# Fitting a minibinder to a DUF1499 domain-containing protein

This site on a DUF1499 domain-containing protein mixes greasy side chains with charged groups and exposed loop backbone. A binder has to cover the greasy parts without leaving polar groups stranded, cut off from both water and partners.

Target sequence: MLSNSKLGVQDGKLAACPSSPNCVSTQAEDASKKMEPLPFKQTREETKAKLKTILEEYGRVSIEEEREDYIHATFKTKILRFTDDVEFYLDESAKVVHFRSASRIGYSDLGKNRSRMEEIRELYNQ

Starting binder, a helical chain of 63 residues: SVYVEIIRLIRAFIREGRKFLRMVYRKARRGASDREIRDDLMEFLMQANKVAGIAAMKLRAHQ

Computed backbone of the complex, before any changes:
Amino acid sequence: MLSNSKLGVQDGKLAACPSSPNCVSTQAEDASKKMEPLPFKQTREETKAKLKTILEEYGRVSIEEEREDYIHATFKTKILRFTDDVEFYLDESAKVVHFRSASRIGYSDLGKNRSRMEEIRELYNQ
Amino acid sequence: SVYVEIIRLIRAFIREGRKFLRMVYRKARRGASDREIRDDLMEFLMQANKVAGIAAMKLRAHQ
Repeated sequence: MLSNSKLGVQDGKLAACPSSPNCVSTQAEDASKKMEPLPFKQTREETKAKLKTILEEYGRVSIEEEREDYIHATFKTKILRFTDDVEFYLDESAKVVHFRSASRIGYSDLGKNRSRMEEIRELYNQ
Repeated sequence: SVYVEIIRLIRAFIREGRKFLRMVYRKARRGASDREIRDDLMEFLMQANKVAGIAAMKLRAHQ
């Protein structure tokens, strides 16, 4: 399985998850990979600022790309420093944040990508 | 070869995993919370599983 061949947003959509069980997305059709999007704060700008603060304080995270409606961050695992990609698309028309969290290599992540996004959701709702 | 790549990956995990577990052991002796220790052990298990999965995928792909 080729990893992360095309990250980013195209026509309002983040990349599809691969078949391997190491990806979650708010836009996935497969229920086992699906998560609910985050609602905006008051504005897209406030929403993005909140997400950036969470990422900057999370640990082992680098923001790789930032646009008005998009953030790409990499997360490094503790032991062998594998890279997971987390992307946020801030959809102004729907007033929600779509996201995708995926491992670059490997097969199963033992639920790591999902638990990461649930932890981010908890922080986002504080 | 793919076999050498797999062996190197496993050996790296054994080396770095032992260092990580020593750190977790020290935390536990110094009174770190149950949650912190459980999270560390889960991290170790997640990475062991990932190493096993990568190795298995490479073996299945190799003729």

All structures and binding outcomes here are computed, and none has been measured. Each mutant is built from, and compared with, the incumbent, meaning the best design so far. Residues belong to the binder unless assigned to the target.

## p.Gln47Glu

Q: Gln47, in the second helix, hydrogen-bonds to target Thr77 and the target Leu80 backbone, and rests on target Ile79. What does glutamate do here?

A: It is predicted to strengthen binding and becomes the incumbent. Glu47 keeps those contacts and adds hydrogen bonds to the backbone of target Lys78 and Ile79. Its carboxylate probably suits the loop's backbone NH groups.

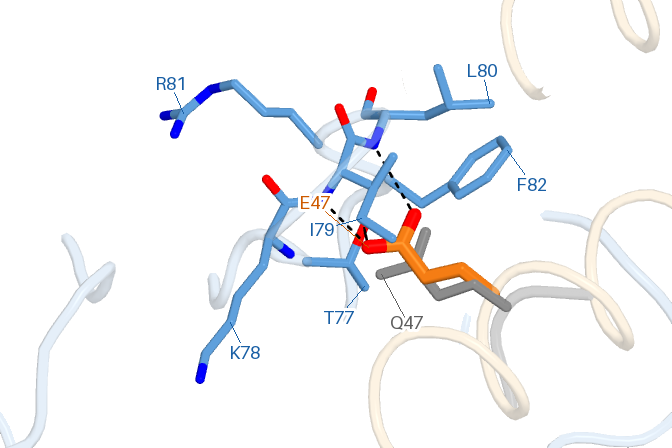
p.Gln47Glu beside target Thr77 through Phe82, with the old side chain gray, the new one orange and target residues blue. Dashes in these pictures mark polar contacts in a single prediction; only those that persist from model to model count as bonds in the text.

## p.Gly17Ile

Q: Gly17, in the first helix, only grazes target Ile79. How does isoleucine fare?

A: The mutant ranks worse. Ile17 reaches target Ile79, but Phe13 and Phe44 lose touch with it, suggesting that the added bulk displaces existing packing.

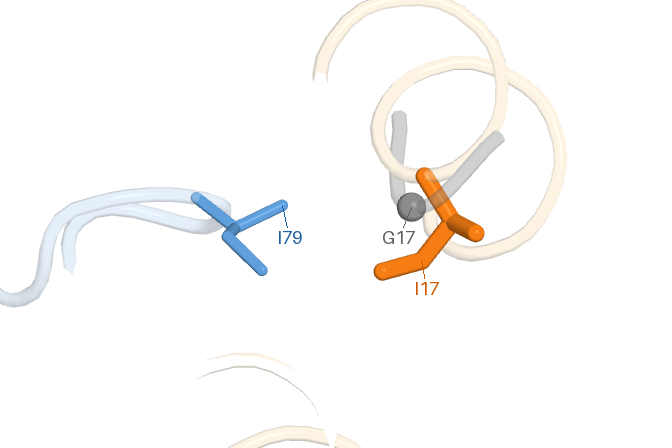
p.Gly17Ile with target Ile79.

## p.Glu47Met

Q: Glu47 hydrogen-bonds to target Thr77 and the following loop. What if it becomes methionine?

A: Binding is predicted to weaken. Met47 lies against target Thr77, Ile79, Leu80 and Phe82, but the hydrogen bonds vanish, as does Lys50's salt bridge to target Asp84. Greasy contact apparently cannot replace the polar network.

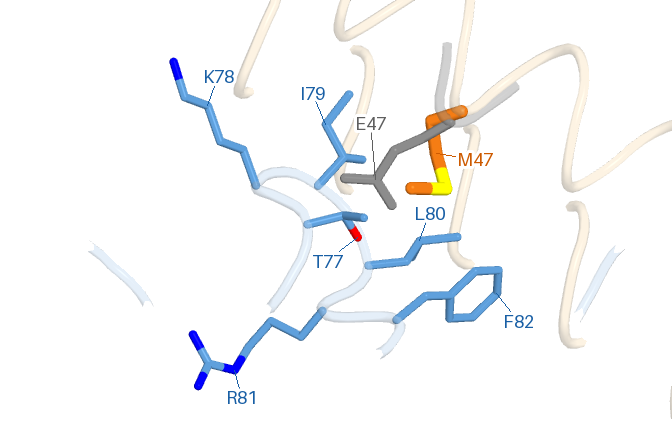
p.Glu47Met beside target Thr77 through Phe82.

## p.Phe20Leu + p.Glu43Leu + p.Glu47Asn

Q: Phe20 covers target Lys78 and Ile79, Glu43 binds the target Lys78 backbone and pairs with target Lys112, and Glu47 holds the loop. What follows from replacing all three?

A: The mutant ranks far worse, and no binding arrangement is reliably predicted. Losing both carboxylates may release the loop, though no single mutation can be blamed.

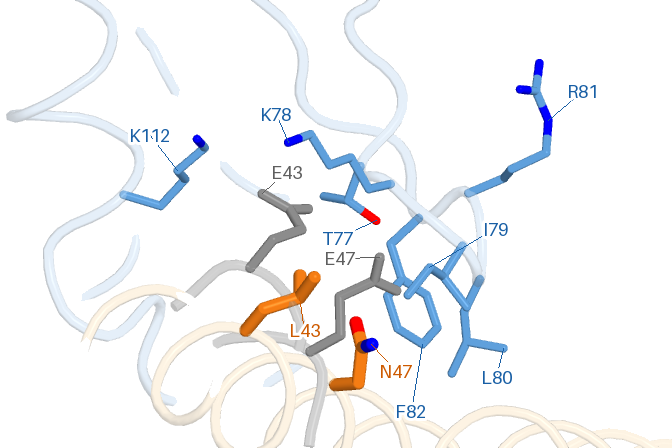
p.Glu47Asn and p.Glu43Leu with target Thr77 through Phe82 and Lys112.

## p.Lys19Glu

Q: Lys19, in the first helix, has no lasting target contact. What does reversing its charge do?

A: Predicted binding is about the same, so the incumbent stays. Glu19 also has no steady partner, which probably explains the indifference.

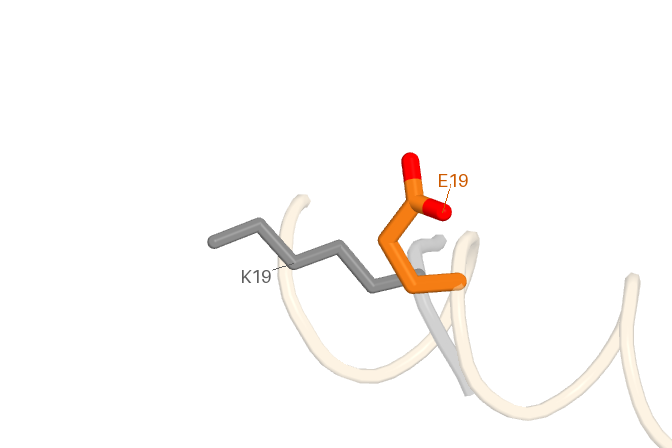
p.Lys19Glu, with no target residue near enough to draw.

## p.Met46Thr + p.Asn49Tyr + p.Lys50Pro

Q: Met46 touches target Lys112, and Asn49 meets target Ser108 and Leu110. Lys50 contacts target Phe82, Ser103 and Ile105 and pairs with target Asp84. How does this triple fare?

A: It is expected to be a far weaker binder. Thr46 and Tyr49 settle on target Leu110, while Pro50 merely brushes target Ser108. The lost polar bonds, and proline's tendency to disrupt helices, may both contribute.

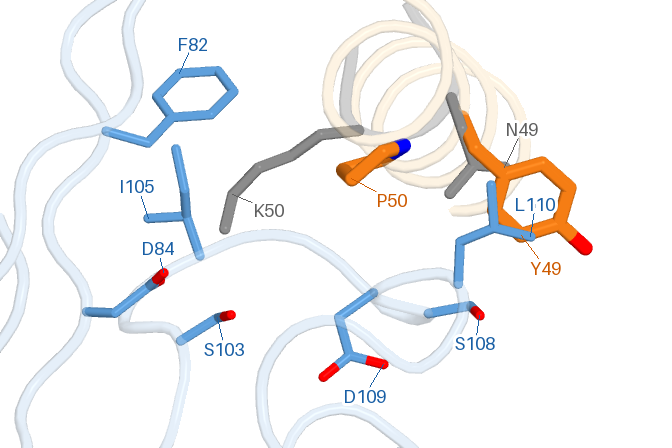
p.Lys50Pro and p.Asn49Tyr near target Phe82, Asp84, Ile105, Ser108 and Leu110.

## p.Glu43Phe

Q: Glu43 binds the target Lys78 backbone and forms a salt bridge with target Lys112. What happens with an aromatic ring here?

A: The mutation is expected to reduce affinity. Phe43 still leans on target Lys78 but makes neither polar bond, the likely cost.

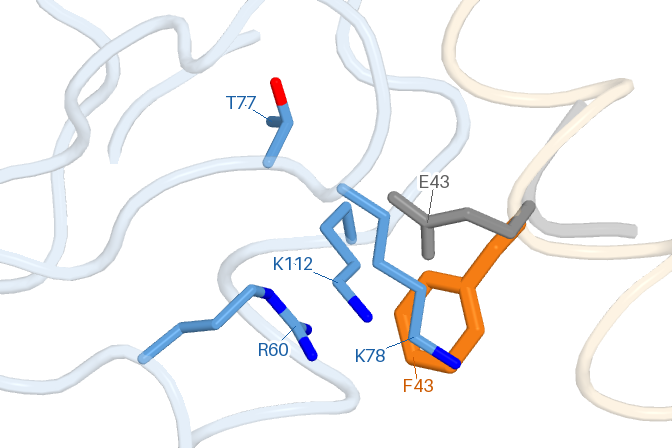
p.Glu43Phe with target Arg60, Thr77, Lys78 and Lys112.

## p.Glu16Leu

Q: Glu16, in the first helix, rests on target Leu80. What does leucine change?

A: The ranking hardly moves, and the mutation is dropped. Leu16 touches target Ile79 and Leu80, but Phe13 loses both, so gains and losses may cancel.

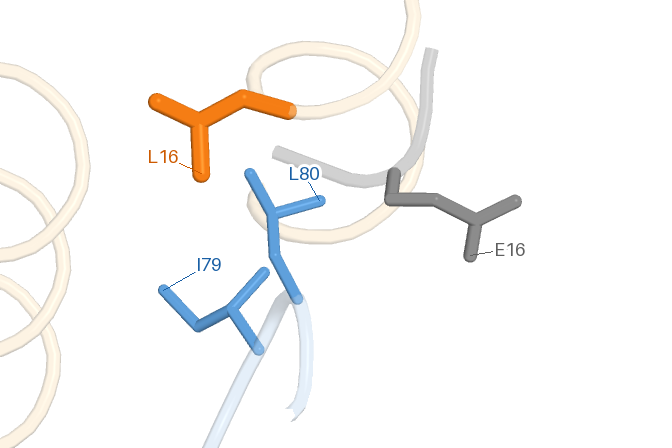
p.Glu16Leu with target Ile79 and Leu80.

## p.Phe44Leu

Q: Phe44 sits against target Ile79. What is the effect of a smaller hydrophobic side chain?

A: Expected affinity is essentially unchanged, and the incumbent stands. Leu44 makes the same contact, so the ring seems dispensable.

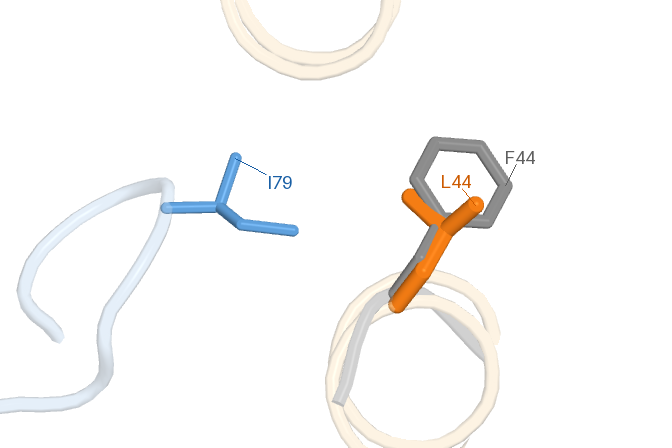
p.Phe44Leu with target Ile79.

## p.Glu16Arg

Q: Glu16 still lies against target Leu80. How does arginine compare?

A: It is expected to enhance affinity greatly, giving a new incumbent. Arg16 packs against target Ile79 and hydrogen-bonds to its backbone, while Met46 gains contact with target Thr77 and Asp109. Arginine's reach and hydrogen-bond donors may suit this loop, though the contacts do not establish why the gain is so large.

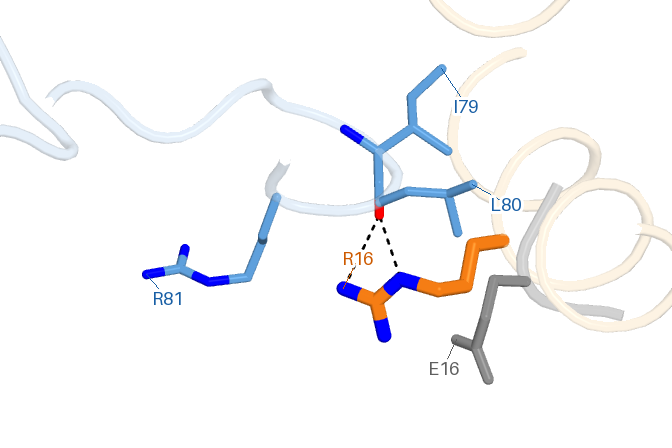
p.Glu16Arg with target Ile79, Leu80 and Arg81.

## p.Gly53Ser

Q: Gly53, in the second helix, makes no steady target contact. What does serine do?

A: The mutant ranks about level and is not kept. Ser53 only skims target Tyr107, probably too lightly to matter.

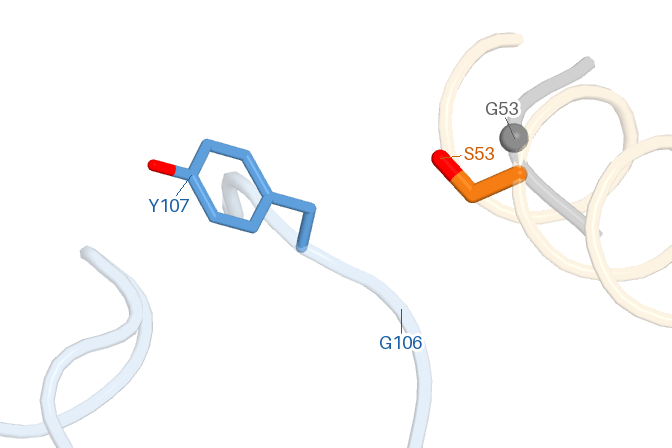
p.Gly53Ser with target Gly106 and Tyr107.

## p.Phe20Leu + p.Leu45Ile + p.Val51Ile

Q: Phe20 covers target Lys78 and Ile79, Leu45 grazes target Leu110, and Val51 meets target Phe82. How do three hydrophobic swaps fare?

A: The result is a poorer predicted binder. Leu20 loses target Lys78, Ile45 changes little, and Ile51 adds target Leu80. The missing ring may matter, but the effects are not separated.

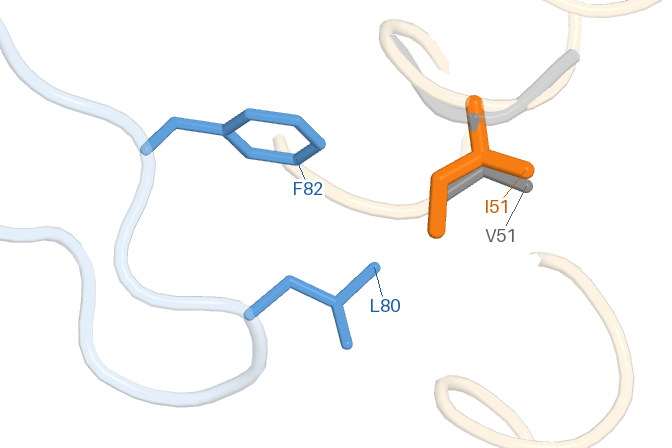
p.Val51Ile with target Leu80 and Phe82.

## p.Arg16Gln + p.Arg35Met + p.Met42Ile

Q: Arg16 binds the target Ile79 backbone, Arg35 pairs with target Glu122, and Met42 brushes target Leu110. What comes of changing them together?

A: Binding is predicted to weaken sharply. Gln16 shifts to target Leu80 without the hydrogen bond, and Met35 and Ile42 have no steady partners. Losing either arginine could contribute.

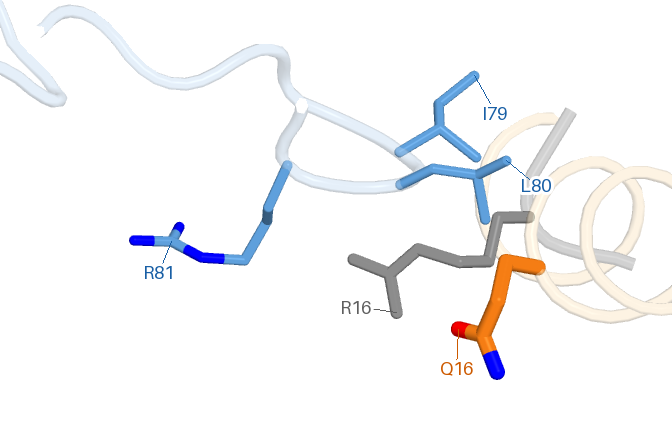
p.Arg16Gln with target Ile79, Leu80 and Arg81.

## p.Lys50Leu

Q: Lys50 lies on target Phe82 and Ile105, binds the latter's backbone and pairs with target Asp84. What does leucine do?

A: This is expected to be a weaker binder. Leu50 retains only target Phe82, plausibly leaving target Asp84 short of a partner.

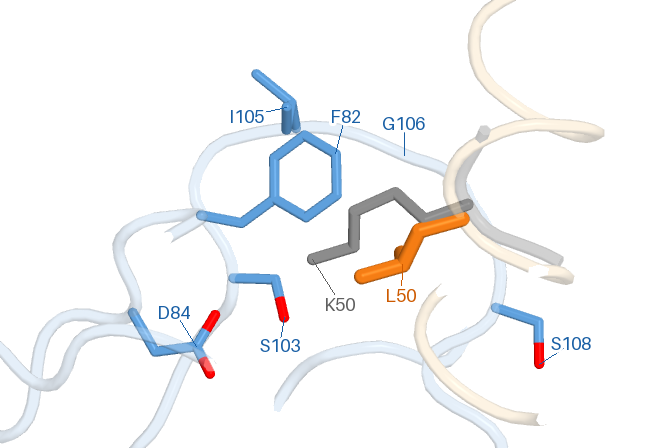
p.Lys50Leu near target Phe82, Asp84, Ser103 and Ile105.

## p.Met46Tyr + p.Lys50Leu + p.Gly53Ser

Q: Met46 touches target Thr77, Asp109, Leu110 and Lys112. Lys50 engages target Phe82, Asp84 and Ile105, and Gly53 has no steady partner. How does this combination fare?

A: It ranks better, and all three mutations enter the incumbent. Tyr46 hydrogen-bonds to target Asp84 and Ser103, Leu50 covers target Phe82 and Ile105, and Ser53 meets target Gly106. Neither Leu50 nor Ser53 helps alone, which suggests that Tyr46 takes over lysine's polar role. Tyr46 is never tested separately, so the gain may depend on the combination.

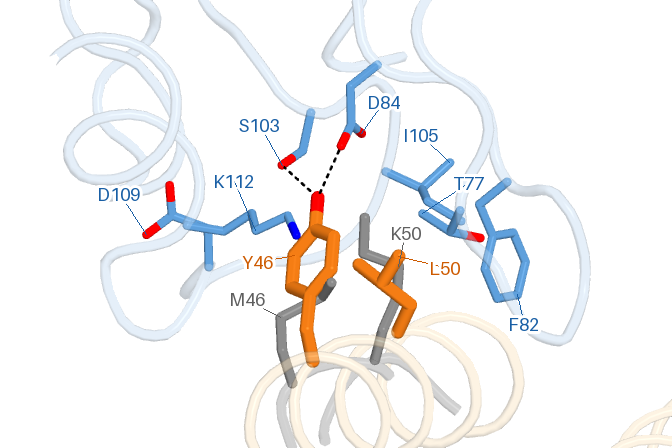
p.Met46Tyr and p.Lys50Leu near target Phe82, Asp84, Ser103 and Ile105.

## p.Glu43Asp + p.Tyr46His + p.Leu50Tyr

Q: Glu43 engages target Lys78 and Lys112, Tyr46 bonds to target Asp84 and Ser103, and Leu50 covers target Phe82 and Ile105. What follows from these three replacements?

A: The mutant is a much poorer predicted binder. Asp43 pairs with both target lysines but loses the backbone bond, and His46 lacks tyrosine's hydrogen bonds. Tyr50 bonds to target Asp84 and the backbone of target Thr83 and Arg104. These new links apparently fail to compensate, and the contacts single out no cause.

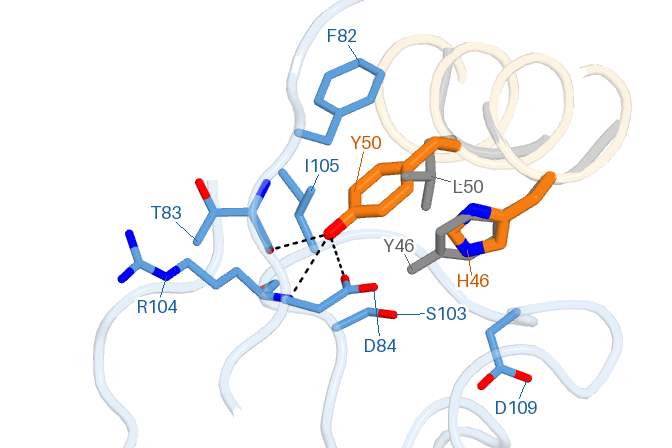
p.Tyr46His and p.Leu50Tyr near target Phe82, Thr83, Asp84, Ser103 and Arg104.

## p.Arg16Tyr

Q: Arg16 packs against target Ile79 and binds its backbone. How does tyrosine compare?

A: Predicted binding is about equal, so arginine stays. Tyr16 rests on target Leu80 without that hydrogen bond. The bond therefore seems nonessential here, perhaps because a broad ring compensates through packing.

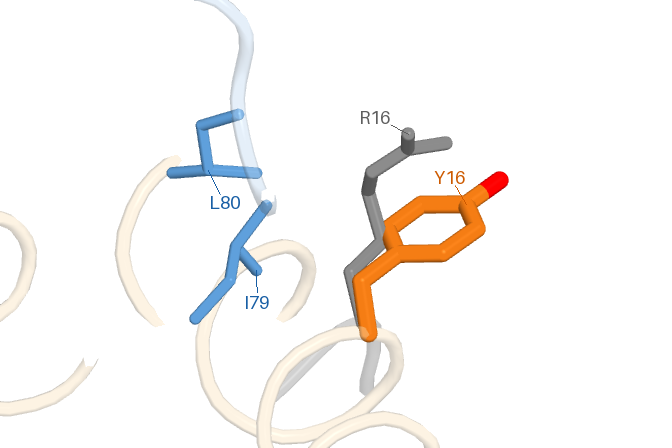
p.Arg16Tyr with target Ile79 and Leu80.

## The resulting binder

The best design carries p.Glu16Arg + p.Met46Tyr + p.Gln47Glu + p.Lys50Leu + p.Gly53Ser. It ranks far better than the start, and its interface is predicted with confidence.

Final sequence: SVYVEIIRLIRAFIRRGRKFLRMVYRKARRGASDREIRDDLMEFLYEANLVASIAAMKLRAHQ

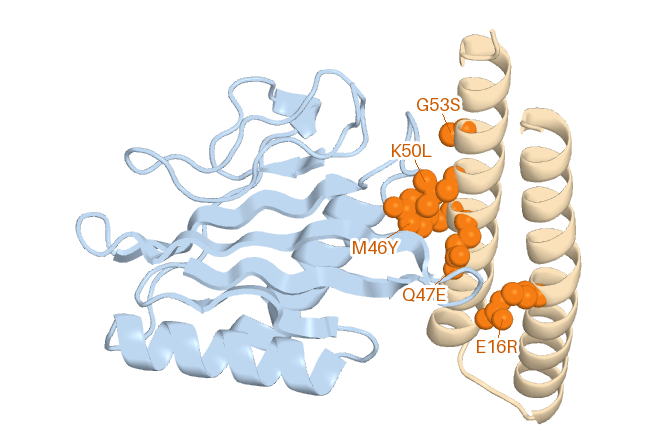
The final complex, with the target pale blue, the binder pale orange and side chains that differ from the start as orange spheres.

## What this target wants

The predictions favor glutamate at binder positions 43 and 47, where carboxylates hold the target's loop backbone and reach target Lys112 and Thr77. At position 16 they favor arginine over glutamate, with tyrosine comparable in the final setting.

They also favor a polar partner for target Asp84, either Lys50 or, better, Tyr46 accompanied by Leu50 and Ser53. Hydrophobic side chains at positions 13, 20 and 44 cover target Ile79, and those at 50, 51 and 54 cover target Phe82. Asp40 and Arg35 supply salt bridges to target Lys78 and Glu122, though neither is tested alone.

The models argue against bulk at position 17, hydrophobic replacements for the two glutamates, and removing Lys50 without another partner for target Asp84. Proline within the contact helix is also suspect. Overall, the predictions favor packing that preserves the polar network.